# Mutating a minibinder against a DUF1805 domain-containing protein

Target, from Anaeramoeba flamelloides: MSIKKYVYEKIDLKLPLLIIKAKNGLLGCGYLNIETFNKTGESCAIVSGVSTHESMFEALVKFVSKAAQEKGVEKGMTGLEALELMNL

Starting binder, 89 residues: PDVEEFAEEFVKALEARDYEAMKRLLKRVKRQFSGNPEEYPEFLRKVLERLKNNPEVREIFKEEGMSEKNPDREFVRIFFRLLRKVMNQ

The predicted pose of the binder on its target:
């Protein structure tokens, strides 16, 4: 069974707006507000201090939406672990 | 290394509790994907699938507290906990 690839999004602002989408959620940068995703019911984890998608993989998750918590995503795990949990 | 070679080396190191060997293997793979960082998560996911089918890995992960509830989720959690431990030594 094929493994779904992540989708990478970047908008070049003074600091890059970075998103990585998994099958059932997303990993976002500090531009995003976690409470917005709590209102929409989306699975989201937020890392900060990131300037590339690559840096997001090792960055530590600071905020986790309620839907992402239900998938086992926790504050303090790496972005890559959060992505893999949201890709299940 | 390819997915098969990585999984074989990782299992050998895990069975021996050779965390320095695991660290060296992980650093080698990260360098391999430095020009294509989006390929690293895909590589790791394929590795995870190979490891899930290895009974010795499953036994070691049970010792690390892997529950039978949500086994795919638990395997991911234990695997990444191990990676974090290895890279922080």
């Amino acid at each position: 069974m094929s493994i779904k690839k992540y989708v990478y999004e970047k908008i070049d602002l003074k600091l890059p707006l970075l998103i990585i989408k998994a099958k059932n959620g997303l990993l976002g940068c500090g531009y995003l507000n976690i409470e917005t995703f709590n209102k929409t019911g989306e699975s989201c984890a937020i890392v900060s201090g990131v300037s590339t998608h690559e840096s997001m993989f090792e960055a530590l998750v600071k905020f986790v939406s309620k839907a992402a918590q239900e998938k086992g995503v926790e504050k303090g795990m790496t972005g890559l672990e959060a992505l893999e949990l949201m890709n299940l | 290394p390819d997915v098969e070679e990585f999984a074989e080396e990782f299992v050998k190191a895990l069975e021996a509790r050779d965390y320095e060997a695991m660290k060296r293997l992980l650093k080698r793979v990260k360098r391999q994907f430095s020009g294509n960082p989006e390929e690293y998560p895909e590589f790791l996911r394929k590795v995870l699938e190979r490891l899930k089918n290895n009974p010795e890995v499953r036994e070691i992960f049970k010792e690390e507290g892997m529950s039978e509830k949500n086994p795919d989720r638990e395997f991911v959690r234990i695997f990444f906990r191990l990676l974090r431990k290895v890279m922080n030594q």

The site spans the target's N-terminal stretch (Met1 to Tyr8) and a helical surface where Phe57, Leu80 and Leu85 lie among glutamates. The binder meets it mainly with helices 3 and 5. Nothing here is measured: all structures and effects on binding are model predictions. Each variant is built on and compared with the working design, the best so far. Mutations are always in the binder.

## Pro41 to Met, Arg77 to Asn, Phe80 to Val

Pro41 rests on target Tyr6, Phe57 and Leu80, Arg77 pairs with target Glu74, and Phe80 covers target Leu80, Glu81 and Glu84. Summary of the prediction: a setback. The pose shifts, Met41 misses target Tyr6, and two hydrogen bonds to the target's N-terminal backbone disappear, perhaps outweighing new bonds elsewhere.

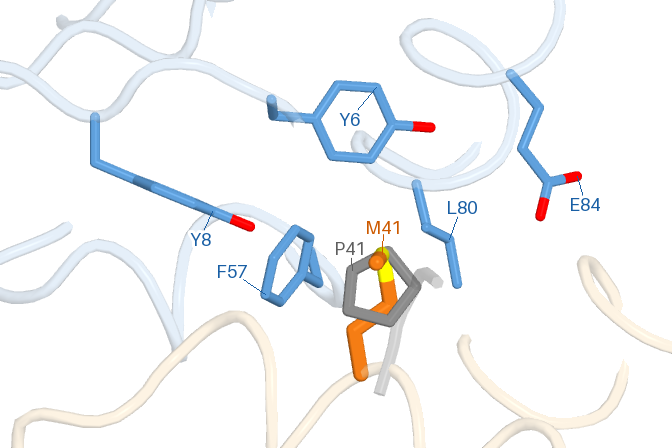
Pro41 to Met near target Tyr6, Phe57 and Leu80, with old side chain gray, new orange and target residues blue. Throughout, dashed lines are the polar contacts of just the one model drawn; the text goes by what most predictions agree on, which may be fewer bonds.

## Pro37 to Ala

Pro37, in the loop before helix 3, lies against target Glu54. Once alanine is introduced, the binder is predicted to bind more tightly, and this becomes the working design. Ala37 keeps that contact, while binder Arg77 loses its salt bridge. The contacts do not explain the gain; a less constrained loop may settle better.

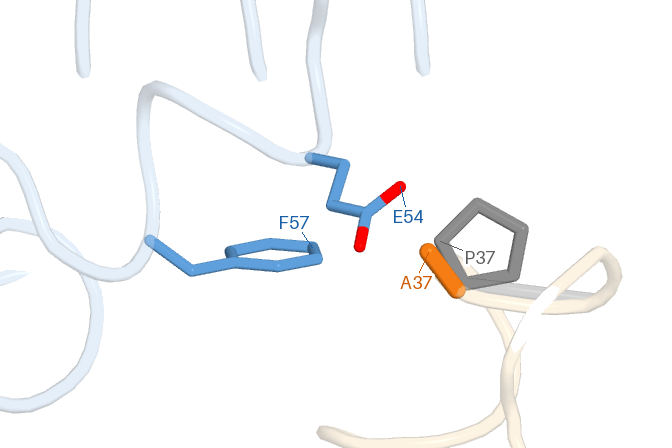
Pro37 to Ala near target Glu54 and Phe57.

## Glu42 to Arg, Leu44 to Lys, Phe80 to Gly

Glu42 contacts target Lys5, Leu44 grazes target Leu80, and Phe80 spans target Leu80, Glu81 and Glu84. In this variant, the modelled interaction is greatly weakened. No reliable pose emerges. Arginine could repel the target lysine, while glycine removes a broad contact and may loosen helix 5.

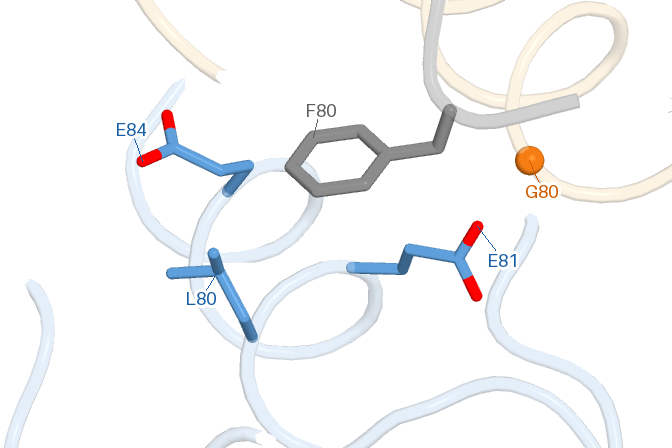
Phe80 to Gly near target Leu80, Glu81 and Glu84.

## Glu38 to Met, Arg45 to His, Phe80 to Lys

Glu38 leans on target Tyr8, Arg45 hydrogen-bonds to the target Lys4 backbone, and Phe80 sits over target Leu80. Effect on predicted engagement: sharply reduced. The binder finds no convincing placement. Histidine may not reach the backbone, and lysine is a poor substitute for a flat, nonpolar ring.

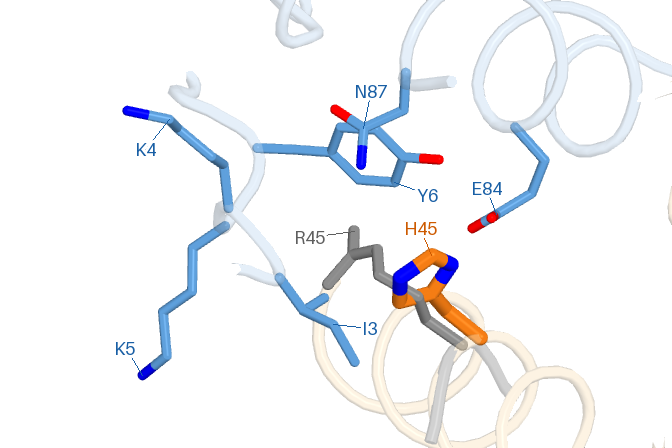
Arg45 to His near target Ile3, Lys4 and Tyr6, with the variant overlaid on the earlier pose.

## Glu39 to Tyr

Glu39 only brushes target Lys5. This variant's predicted binding underperforms the working design. Tyr39 makes no lasting contact, so a favorable charge near the lysine may have been given up for nothing.

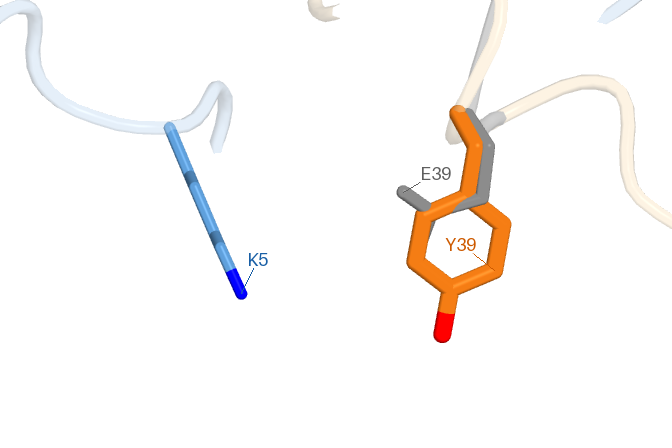
Glu39 to Tyr near target Lys5.

## Ala37 to Asp, Leu44 to Gln, Val76 to Ile

Ala37 touches target Glu54, Leu44 skims target Leu80, and Val76 meets target Leu85 and Leu88. Predicted affinity stays about the same, and the working design stands. In a shifted pose, Ile76 also reaches target Glu84, but binder Lys30 loses its salt bridge and binder Glu38 nears the like-charged target Glu54. Gains and losses may cancel.

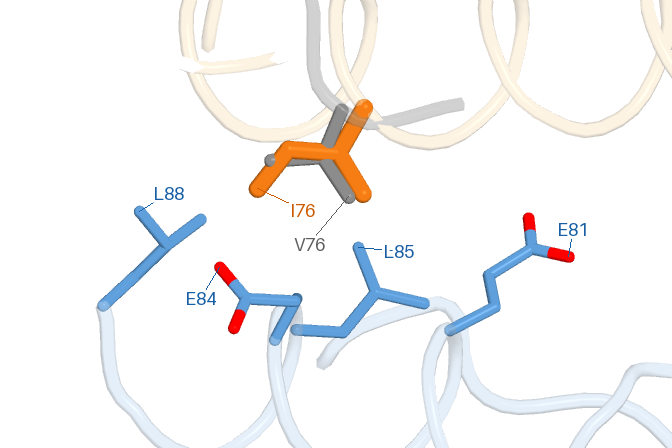
Val76 to Ile near target Glu84, Leu85 and Leu88.

## Ala37 to Ile, Glu42 to Gln, Leu48 to Pro

Ala37 contacts target Glu54, Glu42 meets target Lys5, and Leu48 lightly touches target Glu84. Summary of the prediction: a major setback. No pose is dependable. Proline within helix 3 removes a backbone hydrogen bond and could distort this binding helix, though the other mutations may contribute.

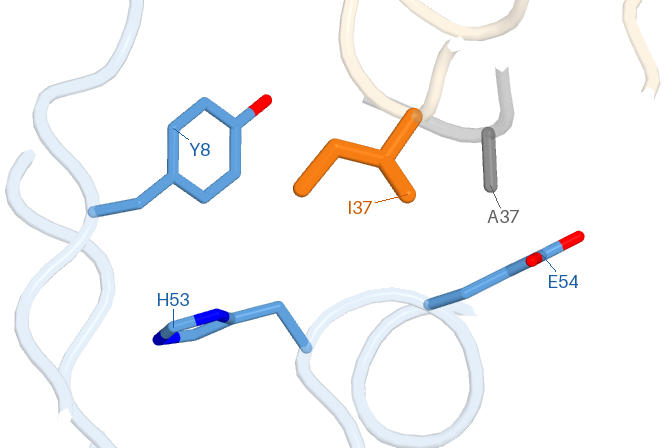
Ala37 to Ile near target Tyr8, His53 and Glu54.

## Tyr40 to Met

Tyr40 lies against target Leu80. With methionine introduced, predicted binding is neither tighter nor weaker, and tyrosine stays. Met40 only grazes target Phe57 and Leu80, suggesting that the ring is not essential here.

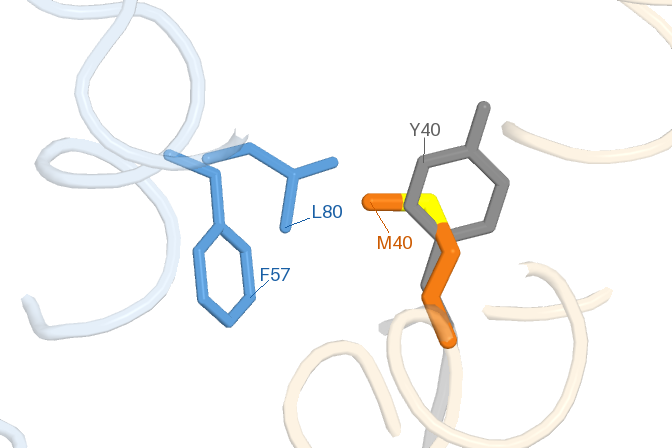
Tyr40 to Met near target Phe57 and Leu80.

## Lys30 to Arg, Leu44 to Ala, Phe80 to Leu

Lys30 forms a salt bridge with target Glu58, Leu44 borders target Leu80, and Phe80 covers target Leu80, Glu81 and Glu84. In this variant, the computed interaction is much weaker. The model cannot place the binder reliably. Arginine keeps the charge, so shrinking two nonpolar side chains around target Leu80 seems the likelier cause.

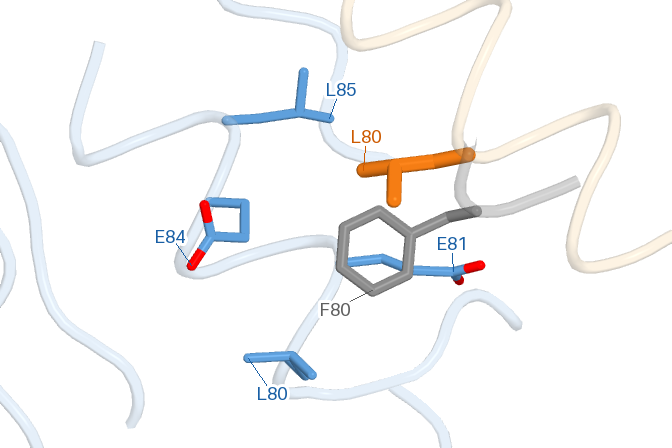
Phe80 to Leu near target Leu80, Glu81 and Glu84.

## Glu38 to Asp, Arg45 to Val, Leu48 to Pro

Glu38 rests on target Tyr8, Arg45 bonds to the target Lys4 backbone, and Leu48 brushes target Glu84. Effect on predicted engagement: greatly reduced. The binder shifts, placing Asp38 near the like-charged target Glu54. Val45 moves onto target Leu80 and Glu84 and has no side-chain hydrogen-bond donor, while Pro48 loses contact and again may disturb the helix.

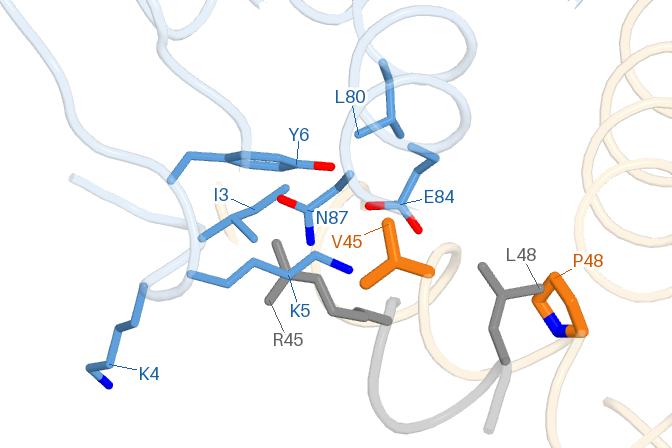
Arg45 to Val and Leu48 to Pro near target Lys4, Leu80 and Glu84.

## Glu38 to Met, Glu49 to Lys, Arg77 to Glu

Glu38 contacts target Tyr8, Glu49 has no stable partner, and Arg77 skims target Glu81. This variant's predicted binding falls far below the working design's. Met38 moves to target Glu54 and Phe57, and binder Pro41 loses target Tyr6 and Leu80. Glu77 also brings negative charge to an acidic surface, a plausible further cost.

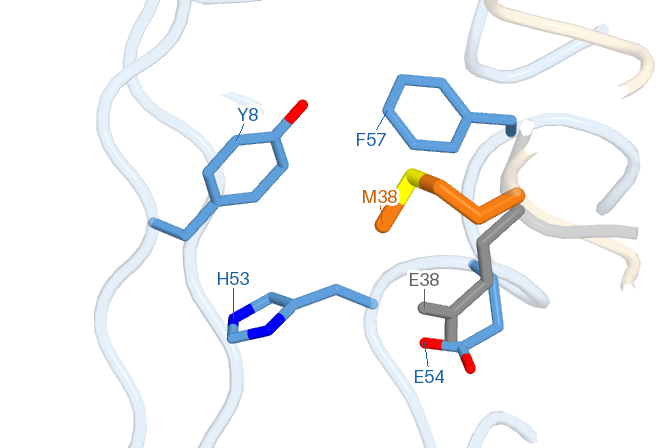
Glu38 to Met near target Tyr8, Glu54 and Phe57, with the old binder overlaid on the new pose.

## Arg50 to Ile, Leu51 to Ala, Asn53 to Lys

None of these helix 3 residues touches the target consistently. Predicted affinity goes up, and all three mutations enter the working design. The replacements make no steady contact either. Elsewhere, binder Val76 gains target Glu84, and binder Arg84 trades its salt bridge with target Glu81 for contact with target Thr78. The benefit is presumably indirect, perhaps through how the helices sit.

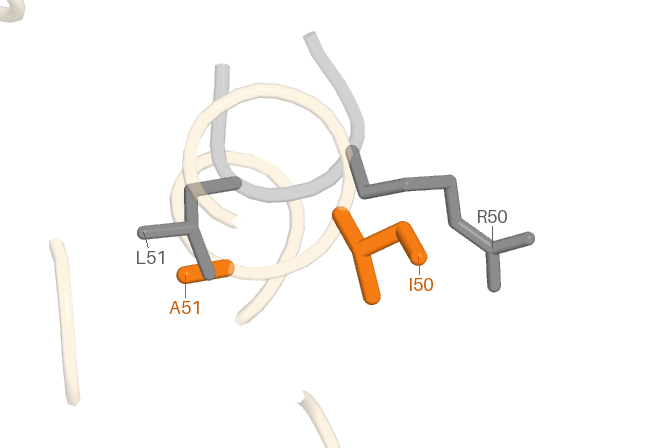
Arg50 to Ile and Leu51 to Ala, with no target residue close enough to draw.

## Pro41 to Leu, Glu49 to Met, Arg84 to Val

Pro41 sits against target Tyr6, Phe57 and Leu80, Glu49 lacks a steady contact, and Arg84 hydrogen-bonds to the target Gly76 backbone. Summary of the prediction: a large setback. Leu41 keeps proline's partners, but the pose shifts and hydrogen bonds to target Tyr8 and Glu70 vanish. Val84 finds target Glu58, Leu60 and Thr78 but cannot replace arginine's bond. Leucine's bulk may help displace the binder.

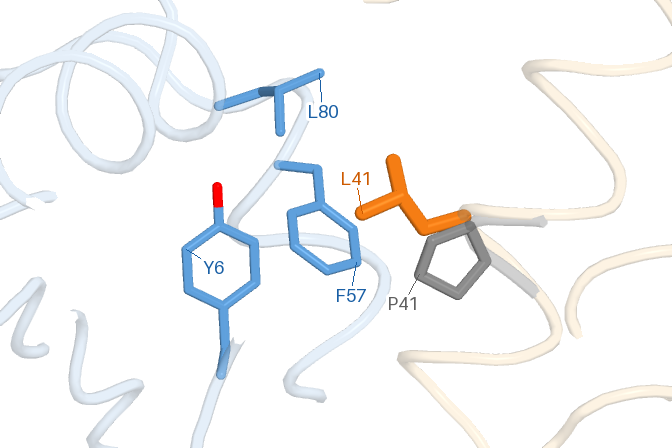
Pro41 to Leu near target Tyr6, Phe57 and Leu80, with the old binder overlaid on the new pose.

## Ala37 to Val, Glu38 to Val, Arg84 to Asn

Ala37 touches target Glu54, Glu38 meets target Tyr8 with packing and a backbone hydrogen bond, and Arg84 reaches target Gly76 and Thr78. Once these mutations are introduced, the binder is predicted to be far weaker. Val37 takes over the Tyr8 bond and adds target His53 and Phe57, but Val38 hardly engages and Asn84 loses contact. The extra packing apparently cannot make up for losing two long, charged side chains.

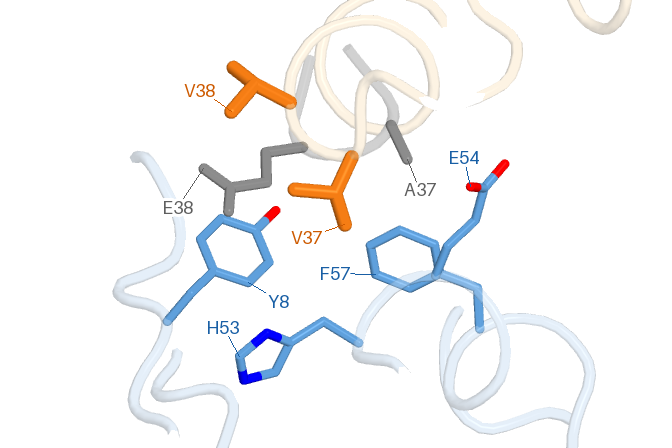
Ala37 to Val and Glu38 to Val near target Tyr8, His53, Glu54 and Phe57.

## Ala37 to Met, Glu38 to Leu, Pro41 to Leu

Ala37 meets target Glu54, Glu38 holds target Tyr8, and Pro41 contacts target Tyr6, Phe57 and Leu80. In this variant, the modelled interaction is severely weakened. No credible pose forms. Three bulky nonpolar residues may crowd the start of helix 3.

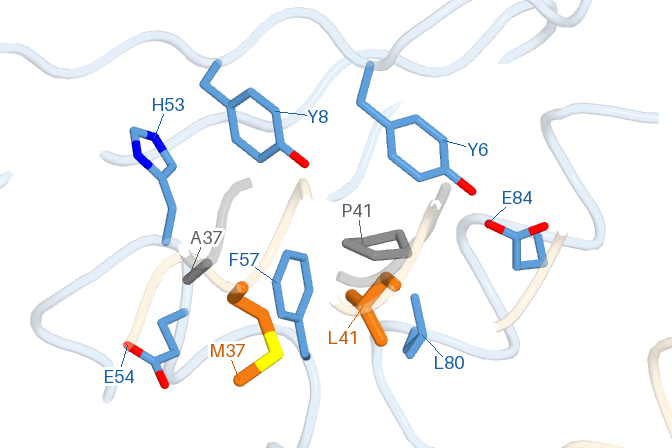
Pro41 to Leu and Ala37 to Met near target Tyr6, Glu54 and Phe57, with the variant overlaid on the earlier pose.

## Pro41 to Val, Arg45 to Glu, Arg73 to Tyr

Pro41 rests on target Tyr6, Phe57 and Leu80, Arg45 pairs with target Glu84, and Arg73 hydrogen-bonds to the target Glu70 backbone. Effect on predicted engagement: strongly reduced. The binder's placement is uncertain. Glu45 could turn attraction into repulsion, and removing two arginines probably suits this acidic surface poorly.

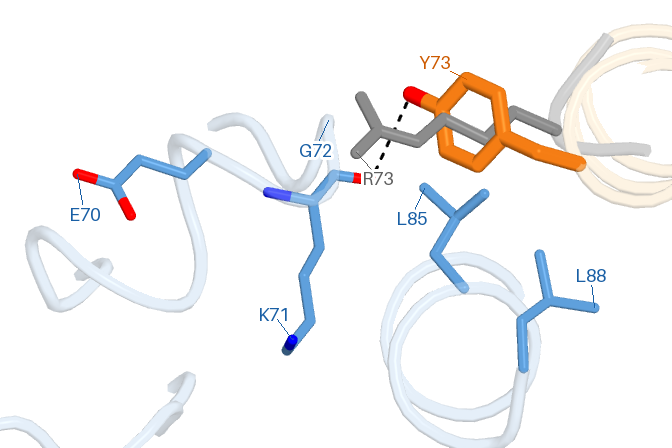
Arg73 to Tyr near target Glu70, Lys71, Leu85 and Leu88.

## Arg45 to Gln, Lys46 to Tyr, Leu82 to Ile

Arg45 touches target Ile3 and pairs with target Glu84, while Lys46 and Leu82 have no stable target partners. This variant's predicted binding outperforms the working design, which it replaces. Gln45 keeps target Ile3 and hydrogen-bonds to the target Lys4 backbone, Tyr46 lies against target Met1 and Ile3, and Ile82 stays off the interface. A better grip on the nonpolar N-terminus may outweigh the lost salt bridge, though no mutation is tested alone.

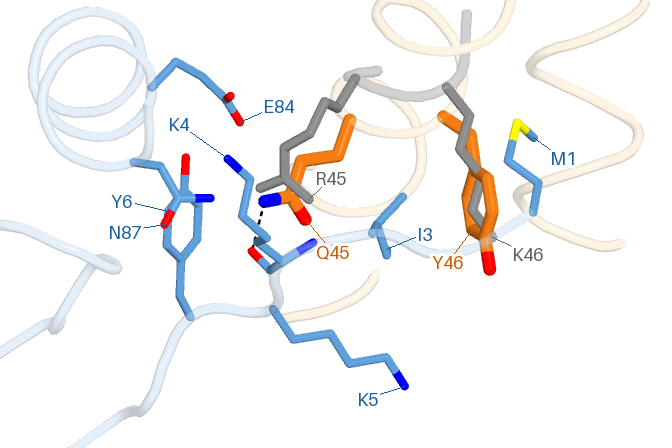
Arg45 to Gln and Lys46 to Tyr near target Met1, Ile3 and Lys4.

## Val29 to Ala, Leu44 to His, Lys85 to Arg

Leu44 now rests on target Leu80, while Val29 and Lys85 make no lasting target contact. Predicted affinity goes down. His44 keeps leucine's contact, but binder Lys30 loses target Glu58, Glu38 loses target Tyr8, and Tyr40 moves from target Leu80 to Phe57. These losses may explain the drop, but the mutation responsible is unclear.

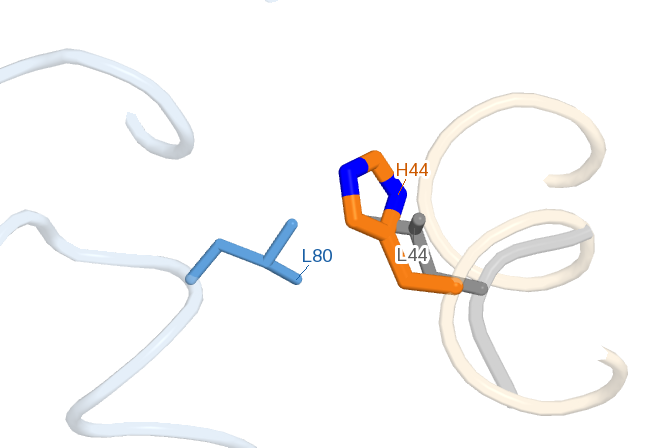
Leu44 to His near target Leu80.

## The best design and what the target favors

The best design carries Ala37, Gln45, Tyr46, Ile50, Ala51, Lys53 and Ile82. It has a confidently modelled interface and is predicted to bind far better than the starting binder.

Final sequence: PDVEEFAEEFVKALEARDYEAMKRLLKRVKRQFSGNAEEYPEFLQYVLEIAKKNPEVREIFKEEGMSEKNPDREFVRIFFRILRKVMNQ

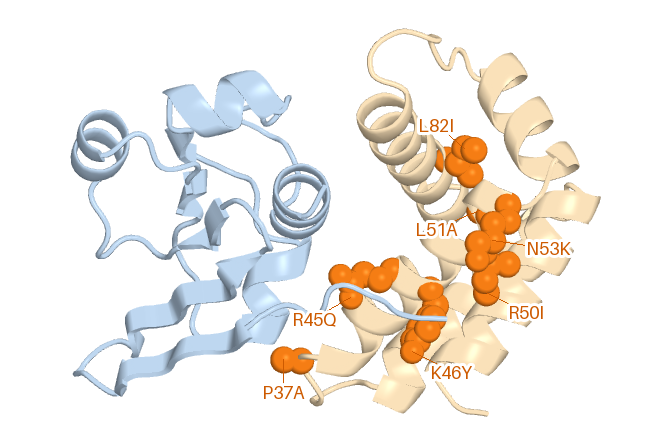
The final complex, with target pale blue, binder pale orange and side chains changed from the start as orange spheres.

The predictions favor compact residues at the start of helix 3: Ala37 against target Glu54 and Pro41 against target Tyr6 and Phe57, with Glu38 on target Tyr8. Along the target's N-terminus, they favor acidic Glu39 and Glu42 near Lys5, a hydrogen-bond donor such as Gln45 for the Lys4 backbone, and Tyr46 over Met1 and Ile3.

On the helical surface, they favor aromatic Phe80 over target Leu80, and a branched nonpolar residue at binder position 76 against target Leu85 and Leu88. Long, basic side chains supply the polar contacts: Lys30 with target Glu58, Arg73 with the target Glu70 backbone, and Arg84 with target Glu81. Binder position 40 accepts tyrosine or methionine.

The predictions disfavor proline at binder position 48, reversing positive charges near target glutamates, and the tested replacements of Glu38, Pro41, Phe80 and Arg84. These mutations always come in combinations, so the blame on any one is an inference.